Client: My target is a STAS domain-containing protein from Bacillales, possibly just one domain of it: MEELSAPIIPSIVPDTILVPITGVLSVERFMLIQEKIVRRIADNNVYTAILDFTDISTLEVENNMGYESLSRQINELVNILSLMGTETIFVGFSSTFAQQLILSNVADFSQIRVYINFRAALQYLLEQKGLEIVEKK

My starting design is a 69-residue minibinder: NNPKFKTSKQQKLLAIVELLLAIYLSKAQEGDEDYARRYEEAKETHEKAVEEGSEELLLQALAMFDELQ

Backbone model:
Amino acid sequence: MEELSAPIIPSIVPDTILVPITGVLSVERFMLIQEKIVRRIADNNVYTAILDFTDISTLEVENNMGYESLSRQINELVNILSLMGTETIFVGFSSTFAQQLILSNVADFSQIRVYINFRAALQYLLEQKGLEIVEKK
Amino acid sequence: NNPKFKTSKQQKLLAIVELLLAIYLSKAQEGDEDYARRYEEAKETHEKAVEEGSEELLLQALAMFDELQ
Repeated sequence: MEELSAPIIPSIVPDTILVPITGVLSVERFMLIQEKIVRRIADNNVYTAILDFTDISTLEVENNMGYESLSRQINELVNILSLMGTETIFVGFSSTFAQQLILSNVADFSQIRVYINFRAALQYLLEQKGLEIVEKK
Repeated sequence: NNPKFKTSKQQKLLAIVELLLAIYLSKAQEGDEDYARRYEEAKETHEKAVEEGSEELLLQALAMFDELQ
């Protein structure tokens, strides 16, 4: 059961979690990930959840749960977290993945917050607090 | 929601390009001048597509963002 979900990693930004999603997604696995996220939020003050799709294969999604099911479950997760006072941020959408989600015709993604990767999402969150990420040279 | 794009295909194409604009914005701001110029060219193509209601220009913008991946 634990192997079917995803890890939830506390972020350097307070009240923020990172959920790196890897491997093959199924309807059952997505439900377990959702339950784990919801439980973590219920147990802590979590205002932001970053879902990282960088390692998700577009072909594996197509061959398993499909983009219609994935789009529907993503929308459900965003709505649930919003009701709990948690903003959902997505990172790691490839162009192909993004196109397939929109083409699924089951969810409105026009208002979702997206960044190319976790570092970019972290920069946004830190800027809201008047901080920035500085690379050492 | 652009009144000049009335078909489901056109509305989905618009939504895709707008999502790609959002995805690649932060990378365009990282200081790589060639990447920023290419991003700006794709963004300008999208803006012209919206202004003219041109599906052809939306497809062109999509192709330009695909090359930024």

Where do they meet?

Consultant: Binder helix 1 lies across a largely hydrophobic patch formed by target Ala98, Ile102, Leu103, Ile112, Val114 and Ile116. Binder helix 3 and the tail meet a polar edge at target Ser95 and Gln99. Every structure and outcome here comes from computation, with nothing measured. Each round is compared with the template, meaning the best design so far.

Client: What happens with serine in place of Ala15 and histidine in place of Asp66?

Consultant: The pair is expected to reduce affinity sharply. In the template, Ala15 rests against target Ile102, and Asp66 hydrogen-bonds to target Ser95 and Gln99. The variant cannot be placed reliably. Either added polarity beside Ile102 or disrupted hydrogen bonding could be responsible.

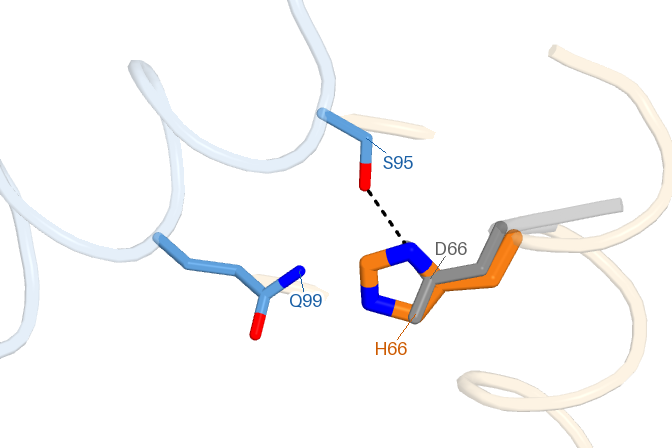
Histidine in place of Asp66 beside target Ser95 and Gln99, with the old side chain gray, the new one orange and target residues blue. Dashes in these pictures mark polar contacts in a single prediction; the text follows the consensus of the predictions, so the two can differ.

Client: And tyrosine in place of Ser26, with valine in place of Lys27?

Consultant: That is a predicted loss. On helix 1, Ser26 grazes target Ile116 and Ala120, while Lys27 lies against Ile116. The new binding arrangement is uncertain. Tyrosine may crowd the surface, or valine may lack lysine's reach, but their effects cannot be separated.

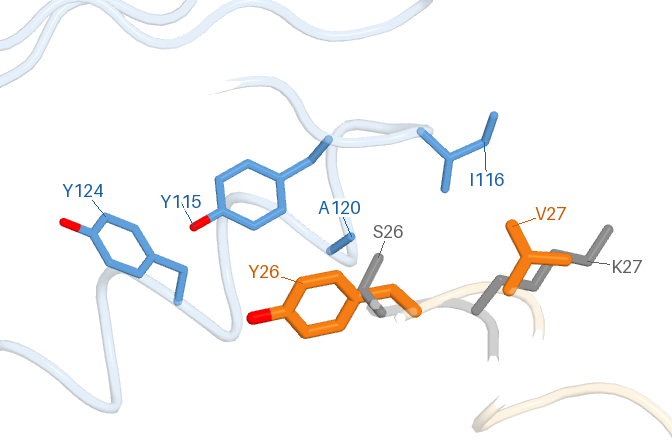
Tyrosine in place of Ser26 and valine in place of Lys27, near target Tyr115, Ile116, Ala120 and Tyr124.

Client: What about aspartate in place of Gln69?

Consultant: It is predicted to be tolerated, with essentially no change, so the template stays. Gln69, at the binder's tip, hydrogen-bonds to the backbone of target Ser95, whereas aspartate simply rests against that residue. A bond at a mobile chain end may be worth little.

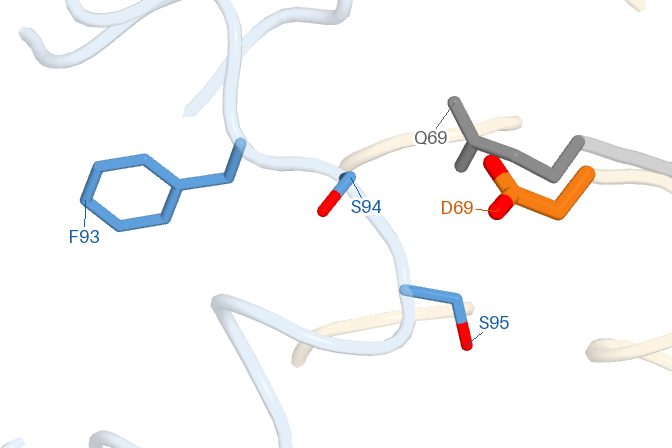
Aspartate in place of Gln69, beside target Phe93, Ser94 and Ser95.

Client: Suppose aspartate in place of Gln69 comes with phenylalanine in place of Tyr24?

Consultant: Together they are expected to enhance affinity, and both enter the template. Phe24 keeps tyrosine's contact with target Ile116 and adds Ser95. Asp69 now touches target Ser94 and Ser95, and makes the backbone hydrogen bond that glutamine made. Since aspartate alone changed little, removing the ring's hydroxyl seems important, perhaps letting both residues settle closer. The benefit may still depend on the pairing.

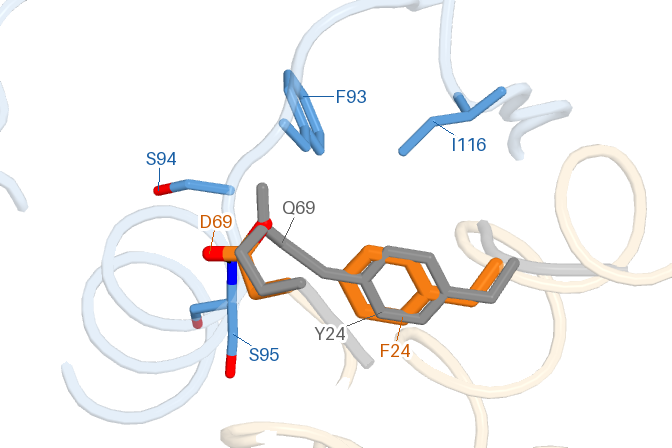
Phenylalanine in place of Tyr24 and aspartate in place of Gln69, with target Phe93, Ser94, Ser95 and Ile116.

Client: How does glycine in place of Ser26 fare?

Consultant: It is predicted to be very damaging. In the current template, Ser26 hydrogen-bonds to the backbone of target Ile116. With glycine, no dependable complex emerges. Glycine has no hydroxyl and tends to loosen helices, and either could matter.

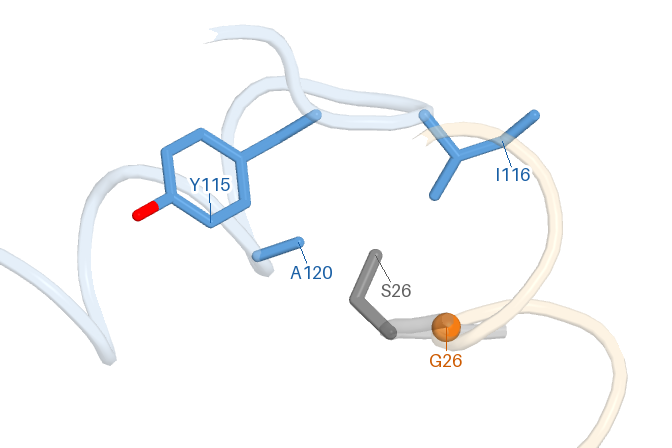
Glycine in place of Ser26, near target Tyr115, Ile116 and Ala120.

Client: What of tyrosine in place of Ile16, plus tyrosine in place of Phe24?

Consultant: A large predicted loss follows. Ile16 nestles among target Gln99, Ile102 and Leu103, and Phe24 meets target Ser95 and Ile116. The variant's position is unresolved. A ring at 16 may be too bulky, but this round also restores the hydroxyl at 24, so neither takes sole blame.

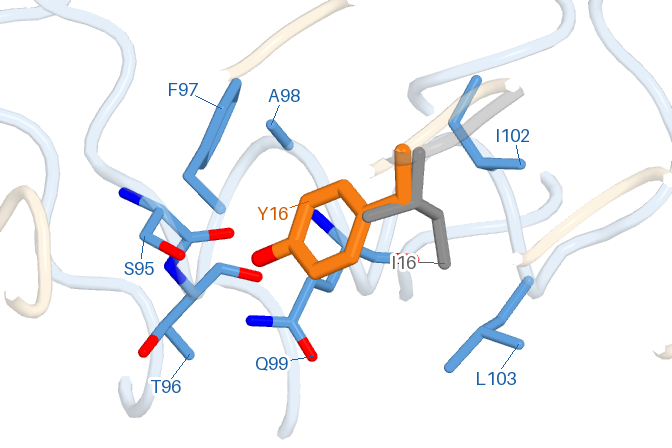
Tyrosine in place of Ile16, laid onto the template's pose near target Gln99, Ile102 and Leu103.

Client: And isoleucine in place of Ala15, with phenylalanine in place of Lys27?

Consultant: These mutations are predicted to be very harmful. Ala15 contacts target Ile102 and Lys27 contacts target Ile116, but their replacements yield no convincing fit. Extra bulk at either spot might lift helix 1 off the surface, despite the added hydrophobicity.

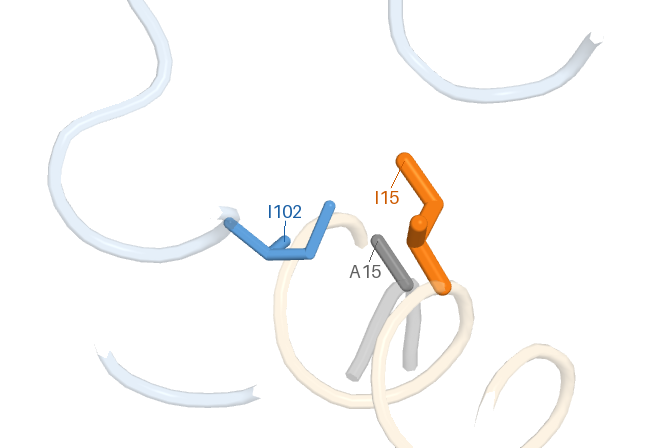
Isoleucine in place of Ala15, beside target Ile102.

Client: What does leucine in place of Asp66 do?

Consultant: It is expected to reduce affinity greatly. Aspartate on helix 3 hydrogen-bonds to target Ser95 and Gln99, which leucine's side chain cannot do, and the binder no longer docks reliably. The two are broadly similar in shape, suggesting that the polar chemistry is what counts.

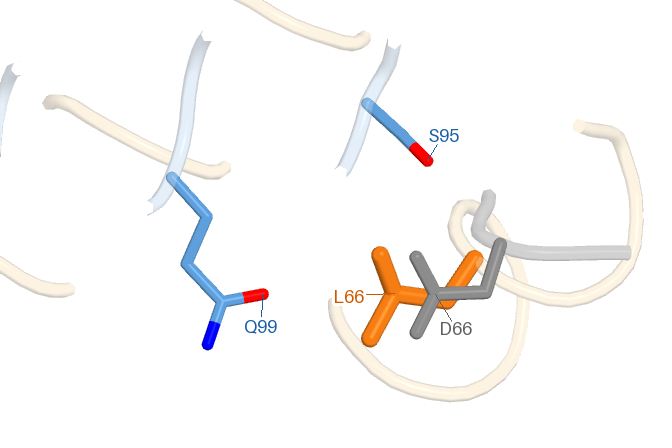
Leucine in place of Asp66, with target Ser95 and Gln99.

Client: How about isoleucine in place of Ala22?

Consultant: The predicted loss is large. Ala22, on helix 1, only brushes target Val114, and the variant has no trustworthy placement. Isoleucine branches right beside the backbone, where there may be little room.

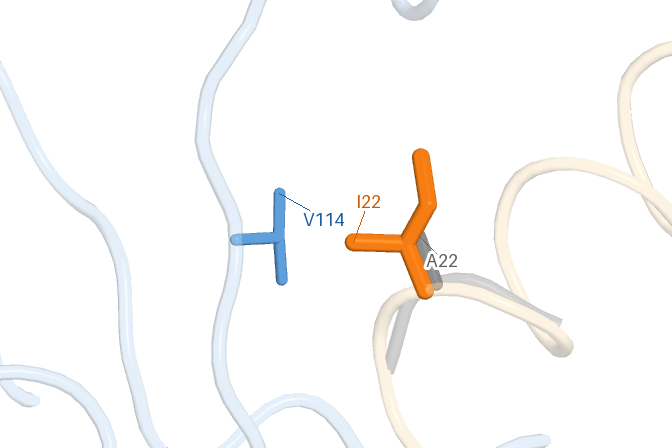
Isoleucine in place of Ala22, next to target Val114.

Client: What about histidine in place of Leu20 and tyrosine in place of Ile23?

Consultant: That combination is predicted to be severely damaging. Leu20 lies against target Ser95. Ile23 touches target Phe93, Val114 and Ile116, and shares a backbone-to-backbone hydrogen bond with Ile116. No clear binding mode remains, possibly because the rigid, more polar rings disturb this close approach.

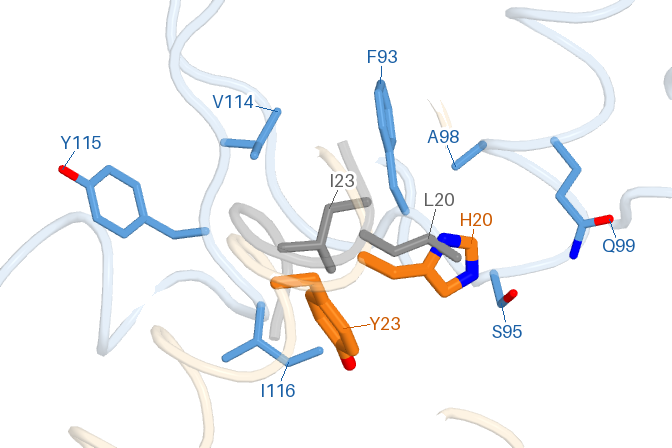
Histidine in place of Leu20 and tyrosine in place of Ile23, laid onto the template's pose near target Phe93, Ser95, Val114 and Ile116.

Client: And arginine in place of Ile16?

Consultant: This is expected to reduce affinity steeply. Isoleucine fits against target Gln99, Ile102 and Leu103, whereas arginine leaves the complex poorly defined. Burying a long, charged side chain among mostly nonpolar neighbours is probably costly.

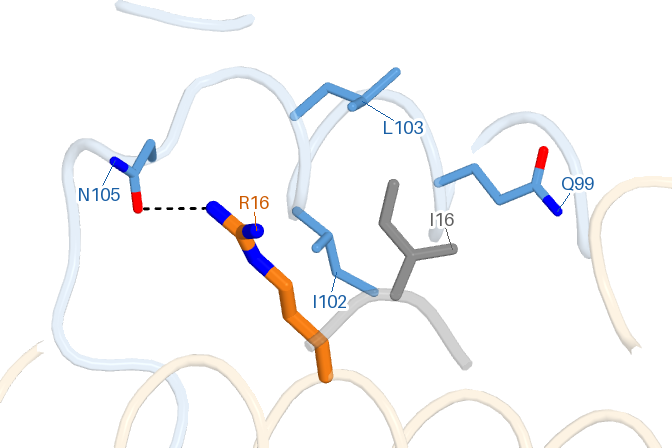
Arginine in place of Ile16, near target Gln99, Ile102, Leu103 and Asn105.

Client: What comes of asparagine in place of Leu20?

Consultant: It is predicted to be highly harmful. Leucine covers target Ser95, and with asparagine the binder finds no reliable position. Serine might seem to invite a polar partner, but leucine's nonpolar bulk and stronger preference for helices may matter more.

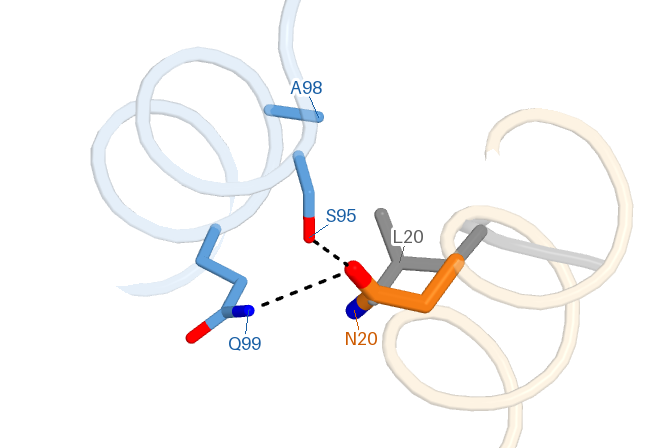
Asparagine in place of Leu20, beside target Ser95, Ala98 and Gln99.

Client: How does threonine in place of Ile16 compare?

Consultant: It brings a large predicted loss. Threonine still touches target Gln99 but gives up isoleucine's contacts with Ile102 and Leu103. It branches similarly yet is shorter and more polar, which suggests that position 16 must reach that hydrophobic pair.

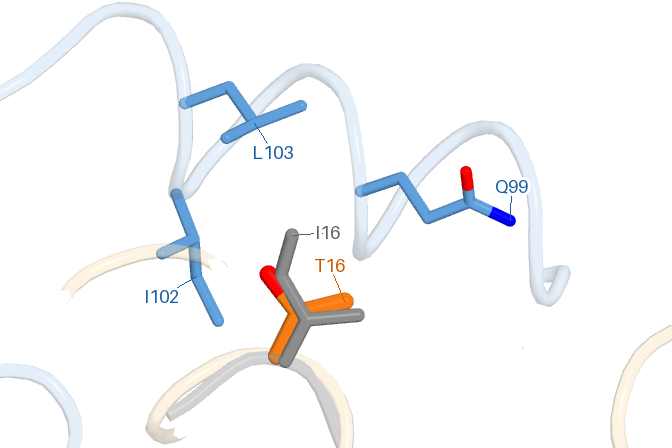
Threonine in place of Ile16, with target Gln99, Ile102 and Leu103.

Client: And histidine in place of Leu20 by itself?

Consultant: Alone, it is predicted to be very damaging. Leucine's contact with target Ser95 gives way to an uncertain arrangement, even with Ile23 intact. Taken with asparagine, this suggests that polar side chains suit position 20 poorly. It leaves the effect of tyrosine at 23 unknown.

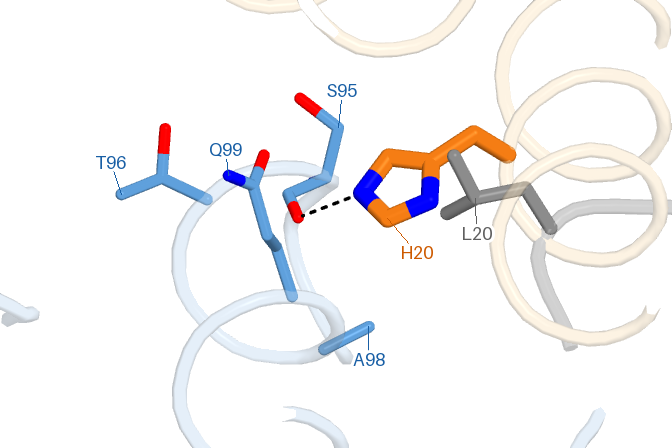
Histidine in place of Leu20, near target Ser95, Thr96, Ala98 and Gln99.

Client: What happens with tryptophan in place of Phe24?

Consultant: Tryptophan is expected to reduce affinity markedly. Phenylalanine sits against target Ser95 and Ile116, while the larger ring produces no credible complex. Tyrosine also fared worse than phenylalanine alongside Asp69, so the space may suit only a plain, smaller ring.

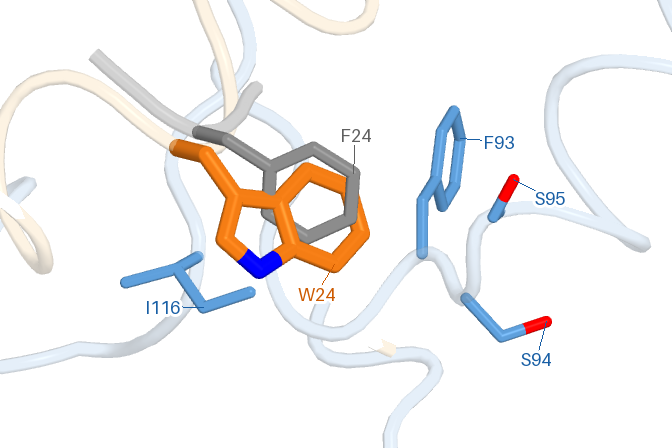
Tryptophan in place of Phe24, with target Phe93, Ser94, Ser95 and Ile116.

Client: What about histidine in place of Leu62?

Consultant: That is a heavy predicted loss. On helix 3, Leu62 leans on target Gln99. Histidine hydrogen-bonds to it instead, but binder Asp66 loses its own bond to Gln99. The new bond seems to compete with an existing one while sacrificing packing.

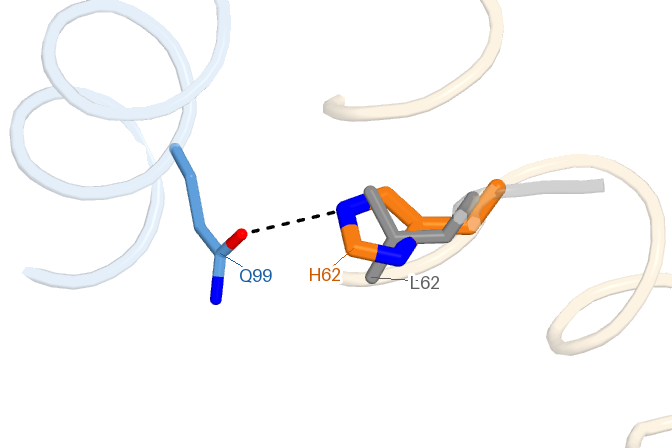
Histidine in place of Leu62, beside target Gln99.

Client: And arginine in place of Ala22?

Consultant: It is predicted to be advantageous, and joins the template. Where alanine hardly reached target Val114, arginine hydrogen-bonds to the backbone of target Phe109, Ser110 and Ile112. Unlike isoleucine, it is slender near the helix and long enough to offer donors to that loop's carbonyls. This apparently outweighs the loss of a hydrogen bond that the template had between binder Lys12 and the backbone of target Leu103.

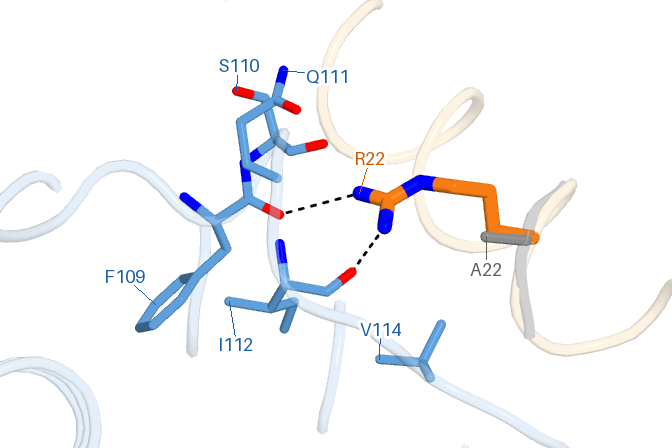
Arginine in place of Ala22, with target Phe109, Ser110, Gln111, Ile112 and Val114.

Client: How does isoleucine in place of Leu62 fare?

Consultant: It gives a predicted gain and is carried forward. Like leucine, it rests on target Gln99, and unlike histidine, it leaves Asp66's bonds intact. Elsewhere, binder Lys12 regains its bond to the backbone of target Leu103 and loses contact with Asn105. A subtle shift of the helices is possible, but the local contacts do not explain the gain.

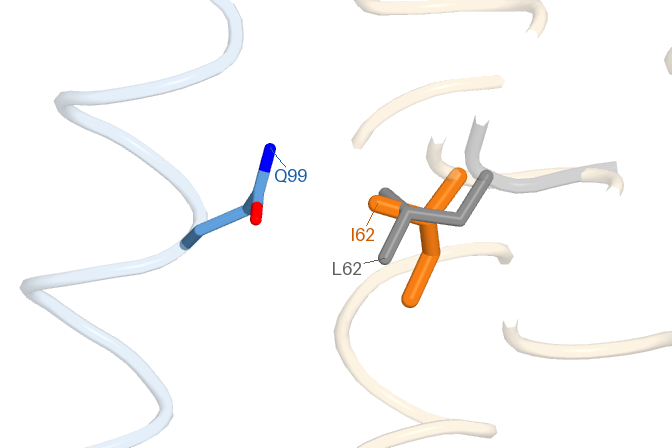
Isoleucine in place of Leu62, beside target Gln99.

Client: Which design comes out best overall?

Consultant: The one carrying Arg22, Phe24, Ile62 and Asp69: NNPKFKTSKQQKLLAIVELLLRIFLSKAQEGDEDYARRYEEAKETHEKAVEEGSEELLLQAIAMFDELD

It shows a large predicted gain over the start, and its interface is modelled with confidence, though whether it really binds is unknown.

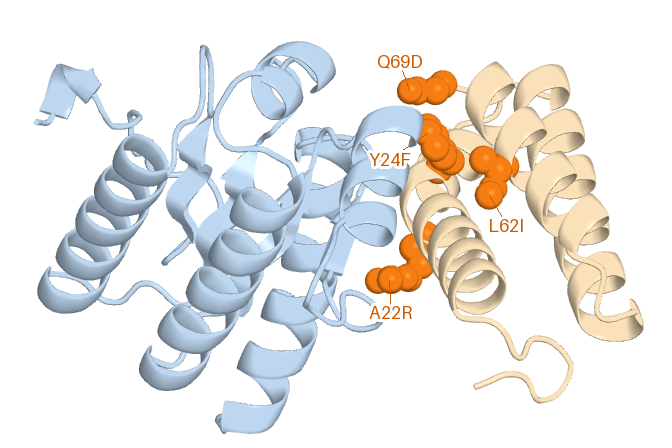
The whole final complex, with the target pale blue, the binder pale orange and side chains that differ from the start as orange spheres.

Client: So what does this target want from a binder?

Consultant: The predictions favor a closely fitted nonpolar face on helix 1. Ile16 reaches target Ile102 and Leu103, Leu20 covers Ser95, Ile23 meets Phe93 and Val114, and Phe24 spans Ser95 and Ile116. Binder Leu19 sits centrally on the hydrophobic patch, although no round varies it.

Around that face, they favor hydrogen bonds to the target's backbone, particularly from a long donor such as Arg22, with Lys12 and Asp69 making others. On helix 3, they favor an aliphatic residue at 62 against target Gln99, and an acceptor such as Asp66 bridging target Ser95 and Gln99.

They argue against polar residues at binder positions 16 and 20, a larger ring at 24, branching near the backbone at 22, glycine at 26, a competing hydrogen-bond partner at 62 and a nonpolar residue at 66. Keeping Ala15, Ile23 and Lys27 also looks prudent, though that evidence comes only from paired mutations.